# Stepwise changes to a minibinder against a DUF952 protein

The target is a DUF952 domain-containing protein from Saccharomycetales.

Target sequence: MVLYKILNEAPAEAAKDGSVPASTVLPLTPLDAKDGFIHLSTGDQLEGTLNAFFSDSTSVVLLYIDAPNSKESPILEGKTGNRPDSIIKWDWVESRKTYFAHIYGNLTNGDITKVVSITKSGARWENLDL

Starting binder: MPPASEMTEEERREFRRRVLRLAREFLAFVERRGRRVSEREAIRIVEEALREVDADDDWIWQLIFNRAEREGVFPWRFR

Predicted structure:
């Protein structure tokens, strides 16, 4: 399945033009650094998350991450490196009353399949072209 | 949390205490990573974030960091 990381801007480490080694570790966002895990969203969670936290932004960057399986609480080892130290857990978020995927460990360039900028078309995030 | 313009005196004091606590946490976090933000800017950013959201702490740090980054107060990368 595809999981998404929302960024305010694309880091150089995320480039998919062949200039960045697959093993390159991406920098953490301030929130991920503070919490100790990388926050991800499903496609269905993107609109709600963008409107809750990015309502004042006119554009964001999405990192597309190919996750092995969300239905079985899978261990994600990323597509590159097969790293047992990088685990996806689905954690219950009480304020949202659902599970969100979090990466415990590093995110590398090789874990990213696609980097896309999206733009808010009006007053709200809606009709996302994923 | 009620809008600041509709708060009682006691509610305004509690809101201010929370703003100052979170601003100190924000400053400590940023300084630990070799960055600088003035106390005045930290207070403003936290105060504006708290006015947007219920007091539930799950969401507040995402809003604080997004405001900081959007306003150029936070033009660095974390590692």
């Amino acid at each position: 399945m595809v999981l998404y990381k929302i960024l305010n801007e694309a880091p150089a480490e995320a480039a998919k033009d062949g200039s960045v080694p697959a093993s390159t570790v991406l920098p953490l966002t301030p929130l991920d650094a503070k919490d100790g895990f990388i926050h991800l969203s499903t496609g269905d969670q993107l609109e709600g998350t963008l409107n809750a936290f990015f309502s004042d932004s006119t554009s964001v960057v999405l990192l597309y991450i190919d996750a092995p399986n969300s239905k079985e609480s899978p261990i994600l080892e990323g597509k590159t490196g097969n790293r047992p130290d990088s685990i996806i857990k689905w954690d219950w978020v009480e304020s949202r009353k659902t599970y969100f995927a979090h990466i415990y460990g590093n995110l590398t360039n090789g874990d990213i399949t696609k980097v896309v900028s999206i733009t808010k078309s009006g007053a709200r995030w809606e009709n996302l072209d994923l | 949390m009620p809008p600041a313009s509709e708060m009682t005196e006691e509610e305004r004091r509690e809101f201010r205490r929370r703003v100052l606590r979170l601003a100190r946490e924000f400053l400590a976090f940023v300084e630990r990573r070799g960055r600088r933000v003035s106390e005045r800017e930290a207070i403003r950013i936290v105060e504006e974030a708290l006015r947007e959201v219920d007091a539930d702490d799950d969401w507040i740090w995402q809003l604080i960091f997004n405001r900081a980054e959007r306003e150029g107060v936070f033009p660095w990368r974390f590692r």

All structures here are computed, and every verdict on binding is a prediction drawn from a modeled interface, not a measurement.

## Phe29→Tyr, Gln62→Met and Phe65→Thr

The starting binder is the first template, the design that a mutant must beat to be carried forward. Its Phe29 rests against target Pro30, Ala33 and Lys34, Gln62 against target Leu31, Phe53 and Phe54, and Phe65 against target Pro30, Leu31 and Lys34.

With all three changed, the mutant is predicted to bind far worse, and no reliable complex emerges. Losing the Phe65 ring may remove important nonpolar packing, but the changes cannot be judged separately.

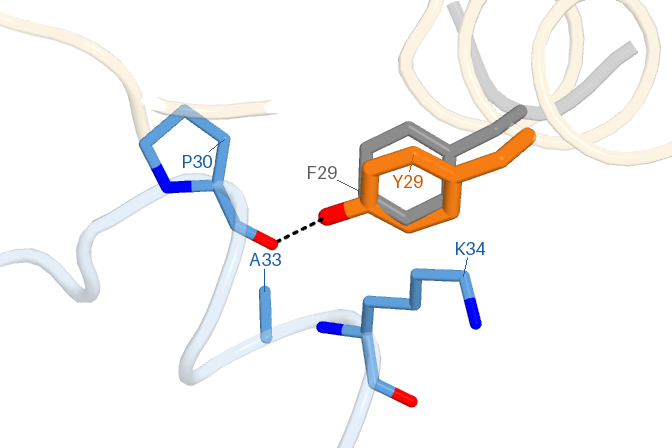
Phe29→Tyr beside target Pro30, Ala33 and Lys34, with the old side chain gray, the new one orange and target residues blue. Each close-up shows one of several predicted models, with close polar atoms joined by dashes; the text follows the consensus of the predictions, so the two can differ.

## Phe74→Tyr and Phe78→Leu

Both of these binder loop residues lie against target Pro30. Phe78 also touches target Ala33 and makes a backbone hydrogen bond with target Leu28.

Predicted binding is about the same, so the template stays. Tyr74 has no stable contact, and Leu78 only grazes target Leu28 and Thr29. Shifts elsewhere may compensate, as binder Trp59 moves toward target His39 and Thr49.

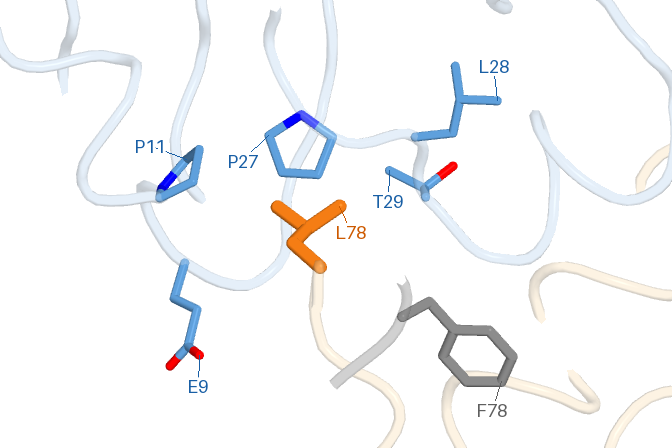
Phe78→Leu near target Pro27, Leu28 and Thr29, with the old binder overlaid on the new pose.

## Arg33→Asp, Asp56→Ser and Phe65→Val

Binder Arg33 brushes target Ala33, binder Asp56 has no consistent partner, and Phe65, in the third helix, covers target Pro30, Leu31 and Lys34.

By the model, this mutant is far less likely to bind, and it cannot be placed with confidence. Like threonine, valine is small and β-branched, so it may fill the ring's space poorly and weaken the helix. The other changes could also contribute.

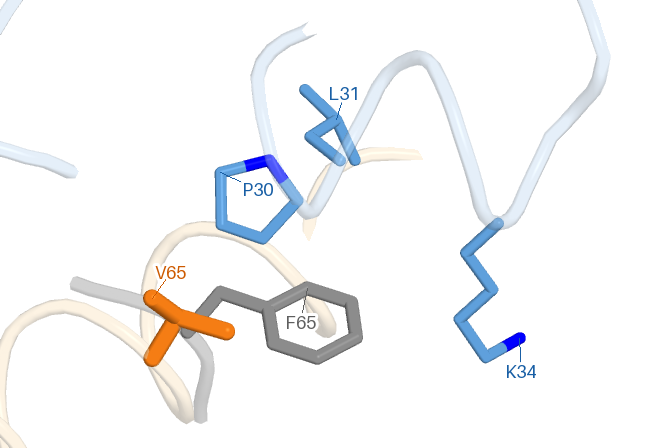
Phe65→Val with target Pro30, Leu31 and Lys34.

## Phe29→Met and Asn66→Asp

From the first helix, Phe29 meets target Pro30, Ala33 and Lys34. Asn66 hydrogen-bonds to the backbone of target Phe53 and touches target Phe54.

The pair is predicted to bind far worse, leaving no trustworthy structure to inspect. Either change could be responsible: methionine lacks a flat ring, and aspartate cannot donate a hydrogen bond as asparagine does.

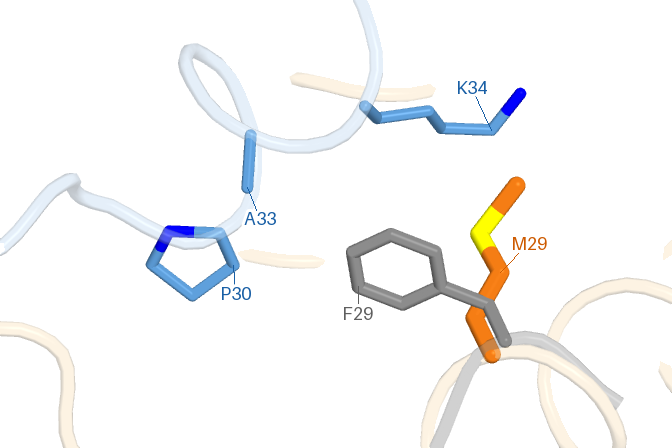
Phe29→Met, overlaid on the template's pose, near target Pro30, Ala33 and Lys34.

## Phe29→Leu and Arg33→Leu

Leucines replace two binder residues a helical turn apart: Phe29, on the patch around target Pro30, and Arg33, at the edge of target Ala33.

Binding is far less likely, by the model, and the binder's placement is uncertain. All three replacements of Phe29 have fared badly, suggesting that its shape matters, although none was made alone.

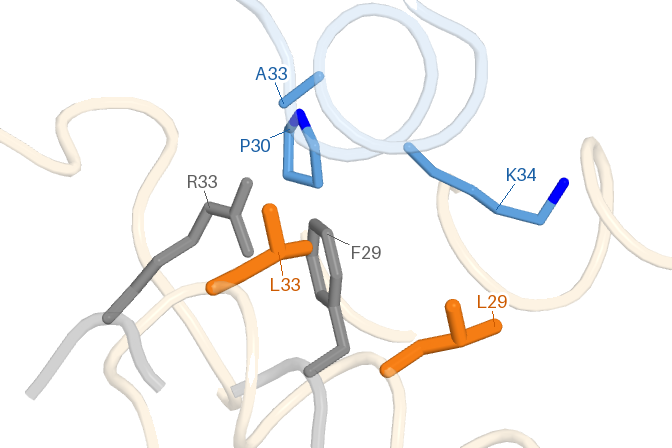
Phe29→Leu and Arg33→Leu with target Pro30, Ala33 and Lys34.

## Arg33→Met and Trp59→Tyr

Arg33 makes only glancing contact with target Ala33. Trp59, in the third helix, lies against target Phe53, Ser95 and Arg96 and hydrogen-bonds to that serine.

The prediction is essentially unchanged, and the template is kept. Met33 remains peripheral, while Tyr59 retains the hydrogen bond and the contacts with target Phe53 and Arg96. The larger indole ring appears dispensable.

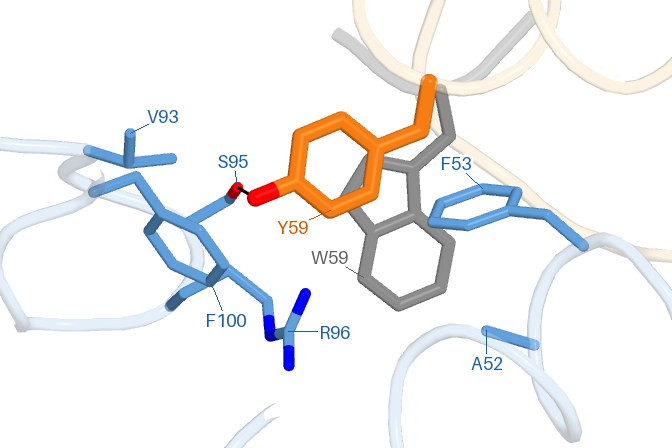
Trp59→Tyr among target Phe53, Val93, Ser95 and Arg96.

## Gln62→Met and Arg70→Ala

Gln62 sits among target Leu31, Phe53 and Phe54, while Arg70, farther along the same helix, forms a salt bridge with target Asp56.

This mutant is predicted to bind worse. Met62 keeps the same neighbors, but the salt bridge disappears, as does the hydrogen bond from binder Trp59 to target Ser95. These losses may outweigh new contacts, such as binder Ala55 against target Phe53.

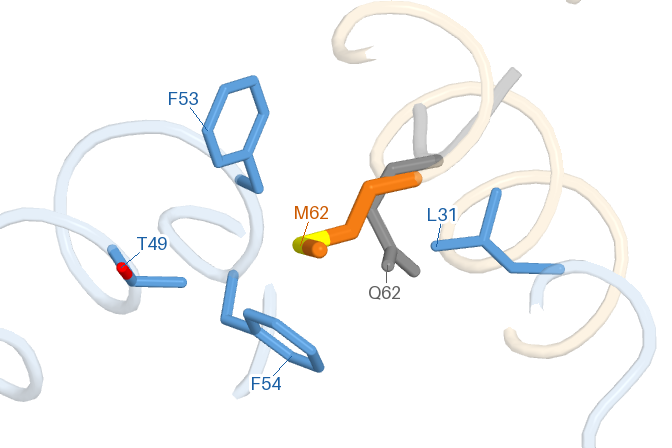
Gln62→Met with target Leu31, Thr49, Phe53 and Phe54.

## Trp59→Glu and Arg77→Tyr

Trp59 contacts target Phe53, Ser95 and Arg96. Arg77, in the binder's C-terminal loop, pairs with target Glu13 and touches target Pro27.

The mutant is predicted to bind better and becomes the template. Tyr77 spreads across target Leu7, Glu9, Pro11, Pro27 and Thr29, hydrogen-bonding to the backbone of that glutamate, and binder Trp76 gains contacts too. Glu59 still meets target Phe53 and Ser95. A ring plausibly suits the proline-lined surface, although placing an acid near target Arg96 may also help.

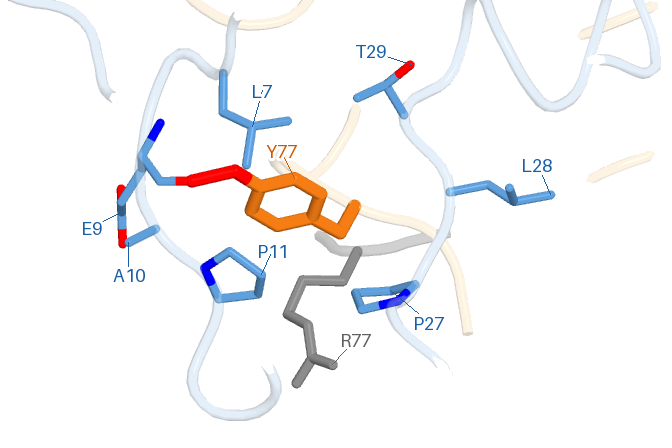
Arg77→Tyr with target Leu7, Glu9, Pro11, Pro27 and Thr29.

## Asp58→Ser, Trp76→Arg and Tyr77→Arg

In this template, Asp58 has no lasting contact, Trp76 touches target Asn8 and hydrogen-bonds to target Glu9, and Tyr77 covers the surface around target Pro11 and Pro27.

The model makes this mutant less likely to bind. Both arginines contact only target Glu9, Arg77 through a salt bridge, and binder Phe78 loses its backbone bond to target Leu28. Charge pairing seems a poor substitute for the ring's broad packing.

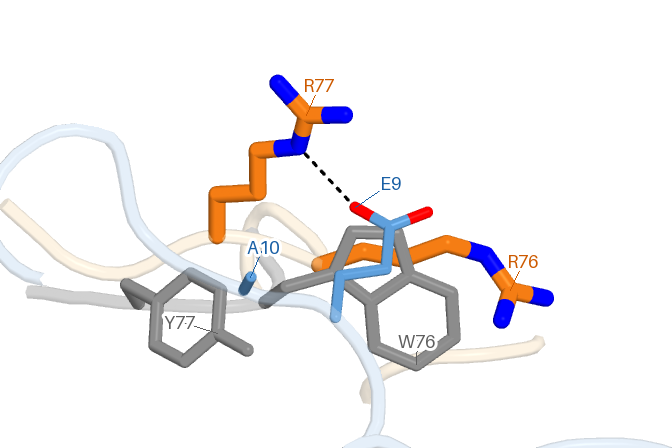
Tyr77→Arg and Trp76→Arg near target Glu9 and Ala10, with the old binder overlaid on the new pose.

## Gln62→Met, Arg70→Ala and Tyr77→Phe

Gln62 contacts target Leu31, Phe53 and Phe54, Arg70 pairs with target Asp56, and Tyr77 hydrogen-bonds to the backbone of target Glu9.

Predicted to bind better, this mutant takes over as template. Phe77 keeps the ring's packing without the hydrogen bond, Met62 keeps glutamine's neighbors, and Ala70 gives up the salt bridge. Binder Val53 and Ala55 now reach target Phe53. The same changes at 62 and 70 fared worse earlier, so the difference may lie in Phe77 or in the Glu59 background.

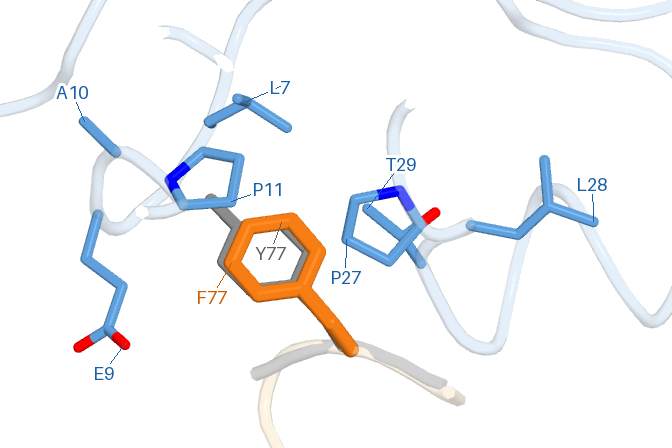
Tyr77→Phe with target Leu7, Glu9, Pro11, Pro27 and Thr29.

## Leu27→Ile, Phe74→Ala and Phe77→Tyr

Binder Leu27 makes no regular contact with the target. Phe74 rests on target Pro30, and Phe77 spans target Leu7, Glu9, Pro11, Pro27 and Thr29.

Worse binding is predicted. Ile27 stays uninvolved, Ala74 and binder Glu69 both lose target Pro30, and Tyr77 reaches only target Pro11 and Pro27. Since tyrosine fitted well before, shrinking residue 74 may have loosened the loop.

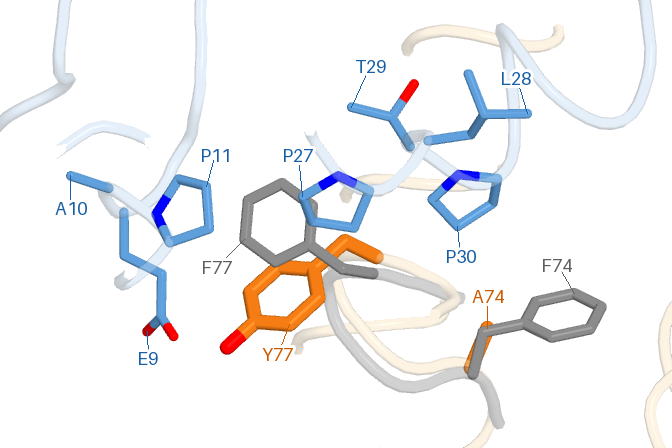
Phe77→Tyr and Phe74→Ala near target Pro11, Pro27 and Pro30.

## Phe74→Met and Trp76→Arg

Phe74 leans on target Pro30, while Trp76 lies along target Asn8 and Glu9, hydrogen-bonding to the latter.

By the model, the mutant is more likely to bind, and both changes enter the template. Met74 and Arg76 keep the same packing partners, and binder Glu69 regains a hydrogen bond to target Asn8. Arginine may complement the nearby acid, but no salt bridge appears, and the contacts do not clearly explain the gain.

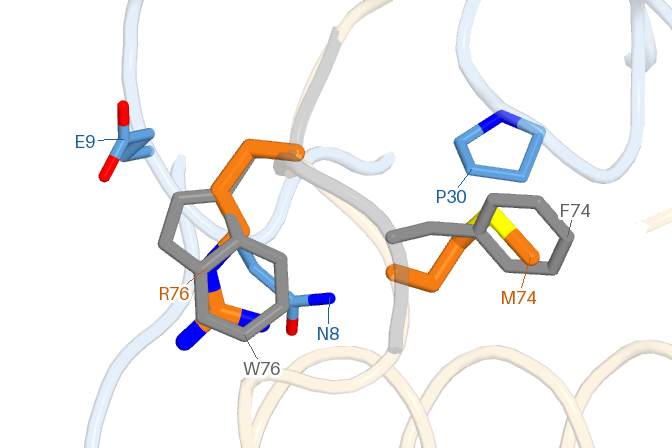
Trp76→Arg and Phe74→Met with target Asn8, Glu9 and Pro30.

## Leu63→Arg and Arg76→Lys

Leu63, in the third helix, presses against target Phe53, and Arg76 against target Asn8 and Glu9.

Together the changes make binding less likely, by the model. Arg63 hydrogen-bonds to target Ala52 and Ser55 and pairs with target Asp56, while Lys76 keeps only target Glu9. Binder Glu25 loses its salt bridge to target Lys34. The new polar bonds, which compete with water, probably fail to repay these losses and the abandoned leucine packing.

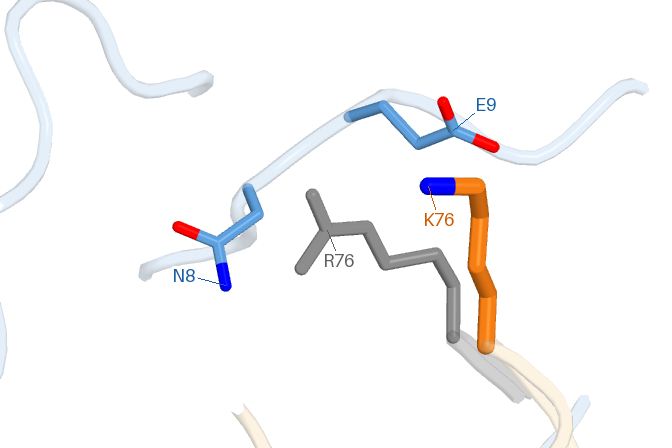
Arg76→Lys beside target Asn8 and Glu9.

## Leu63→Pro and Arg79→Lys

Leu63 contacts target Phe53. The binder's last residue, Arg79, forms a salt bridge with target Glu13 and touches target Pro27.

This mutant is predicted to bind far worse. Pro63 still meets target Phe53, but Lys79 has no stable partner, and binder Ala55, Asp56 and Met62 lose contacts. Proline lacks a backbone amide hydrogen and may distort the helix, compounding the lost salt bridge.

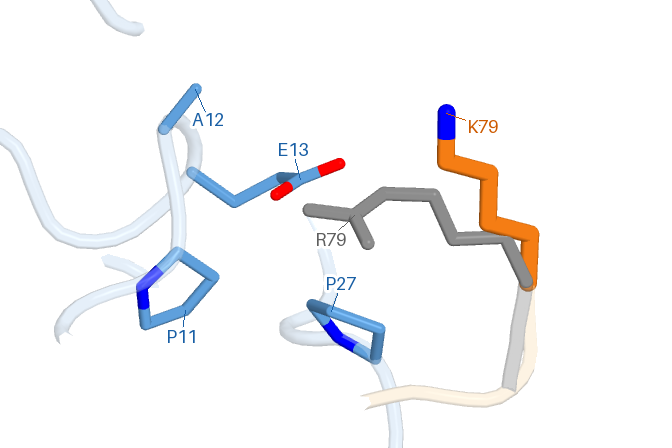
Arg79→Lys near target Pro11, Ala12, Glu13 and Pro27.

## Arg33→His and Phe77→Thr

Arg33 skims target Ala33, whereas Phe77 covers target Leu7, Glu9, Pro11, Pro27 and Thr29.

The model rates this mutant less likely to bind. His33 makes no persistent contact, and Thr77 reaches only target Pro27. With residue 33 so peripheral, the missing ring is the likelier cause.

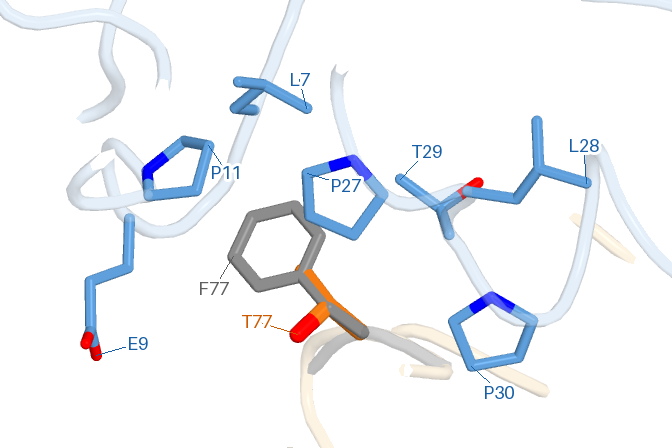
Phe77→Thr with target Leu7, Glu9, Pro11, Pro27 and Thr29.

## Phe29→Ala and Val53→Asn

Phe29 lies against target Pro30 and Lys34, and Val53, in a binder loop, against target Phe53.

Binding is predicted to be worse, so the template stands. Ala29 no longer engages the target, and Asn53 exchanges its packing for a hydrogen bond to the backbone of target Ala52. Lost nonpolar contact at either position could explain the decline.

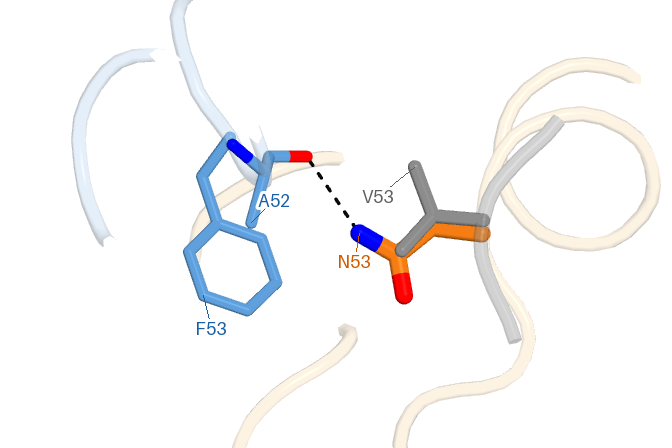
Val53→Asn beside target Ala52 and Phe53.

## The final design

The best design is the template formed by Phe74→Met and Trp76→Arg. It also carries Trp59→Glu, Gln62→Met, Arg70→Ala and Arg77→Phe, and is predicted to bind far better than the starting binder, in a confidently modeled complex.

Final sequence: MPPASEMTEEERREFRRRVLRLAREFLAFVERRGRRVSEREAIRIVEEALREVDADDDEIWMLIFNRAEAEGVMPRFFR

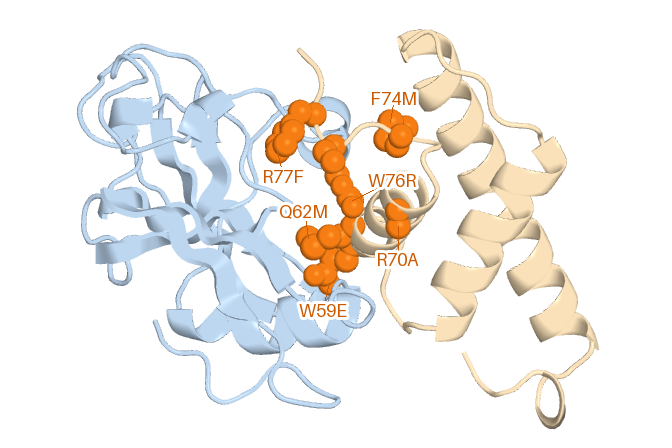
The final complex, with the target pale blue, the binder pale orange and side chains that differ from the start as orange spheres.

## What this target wants from a binder

The predictions favor nonpolar cover over three target patches, although no change was tested alone. Around target Pro30 and Lys34, they favor binder Phe29 and Phe65, supported by Met74. Around target Phe53, they favor binder Val53, Met62 and Leu63. The surface at target Pro11 and Pro27 suits an aromatic ring at binder position 77, with no hydroxyl needed.

Polar contacts border these patches: binder Glu59 with target Ser95 and Arg96, binder Asn66 with the backbone of target Phe53, and binder Arg79 with target Glu13. The predictions argue against replacing binder Phe29, putting small side chains at 65, 74 or 77, introducing proline at 63, or trading the packing on target Phe53 for polar bonds.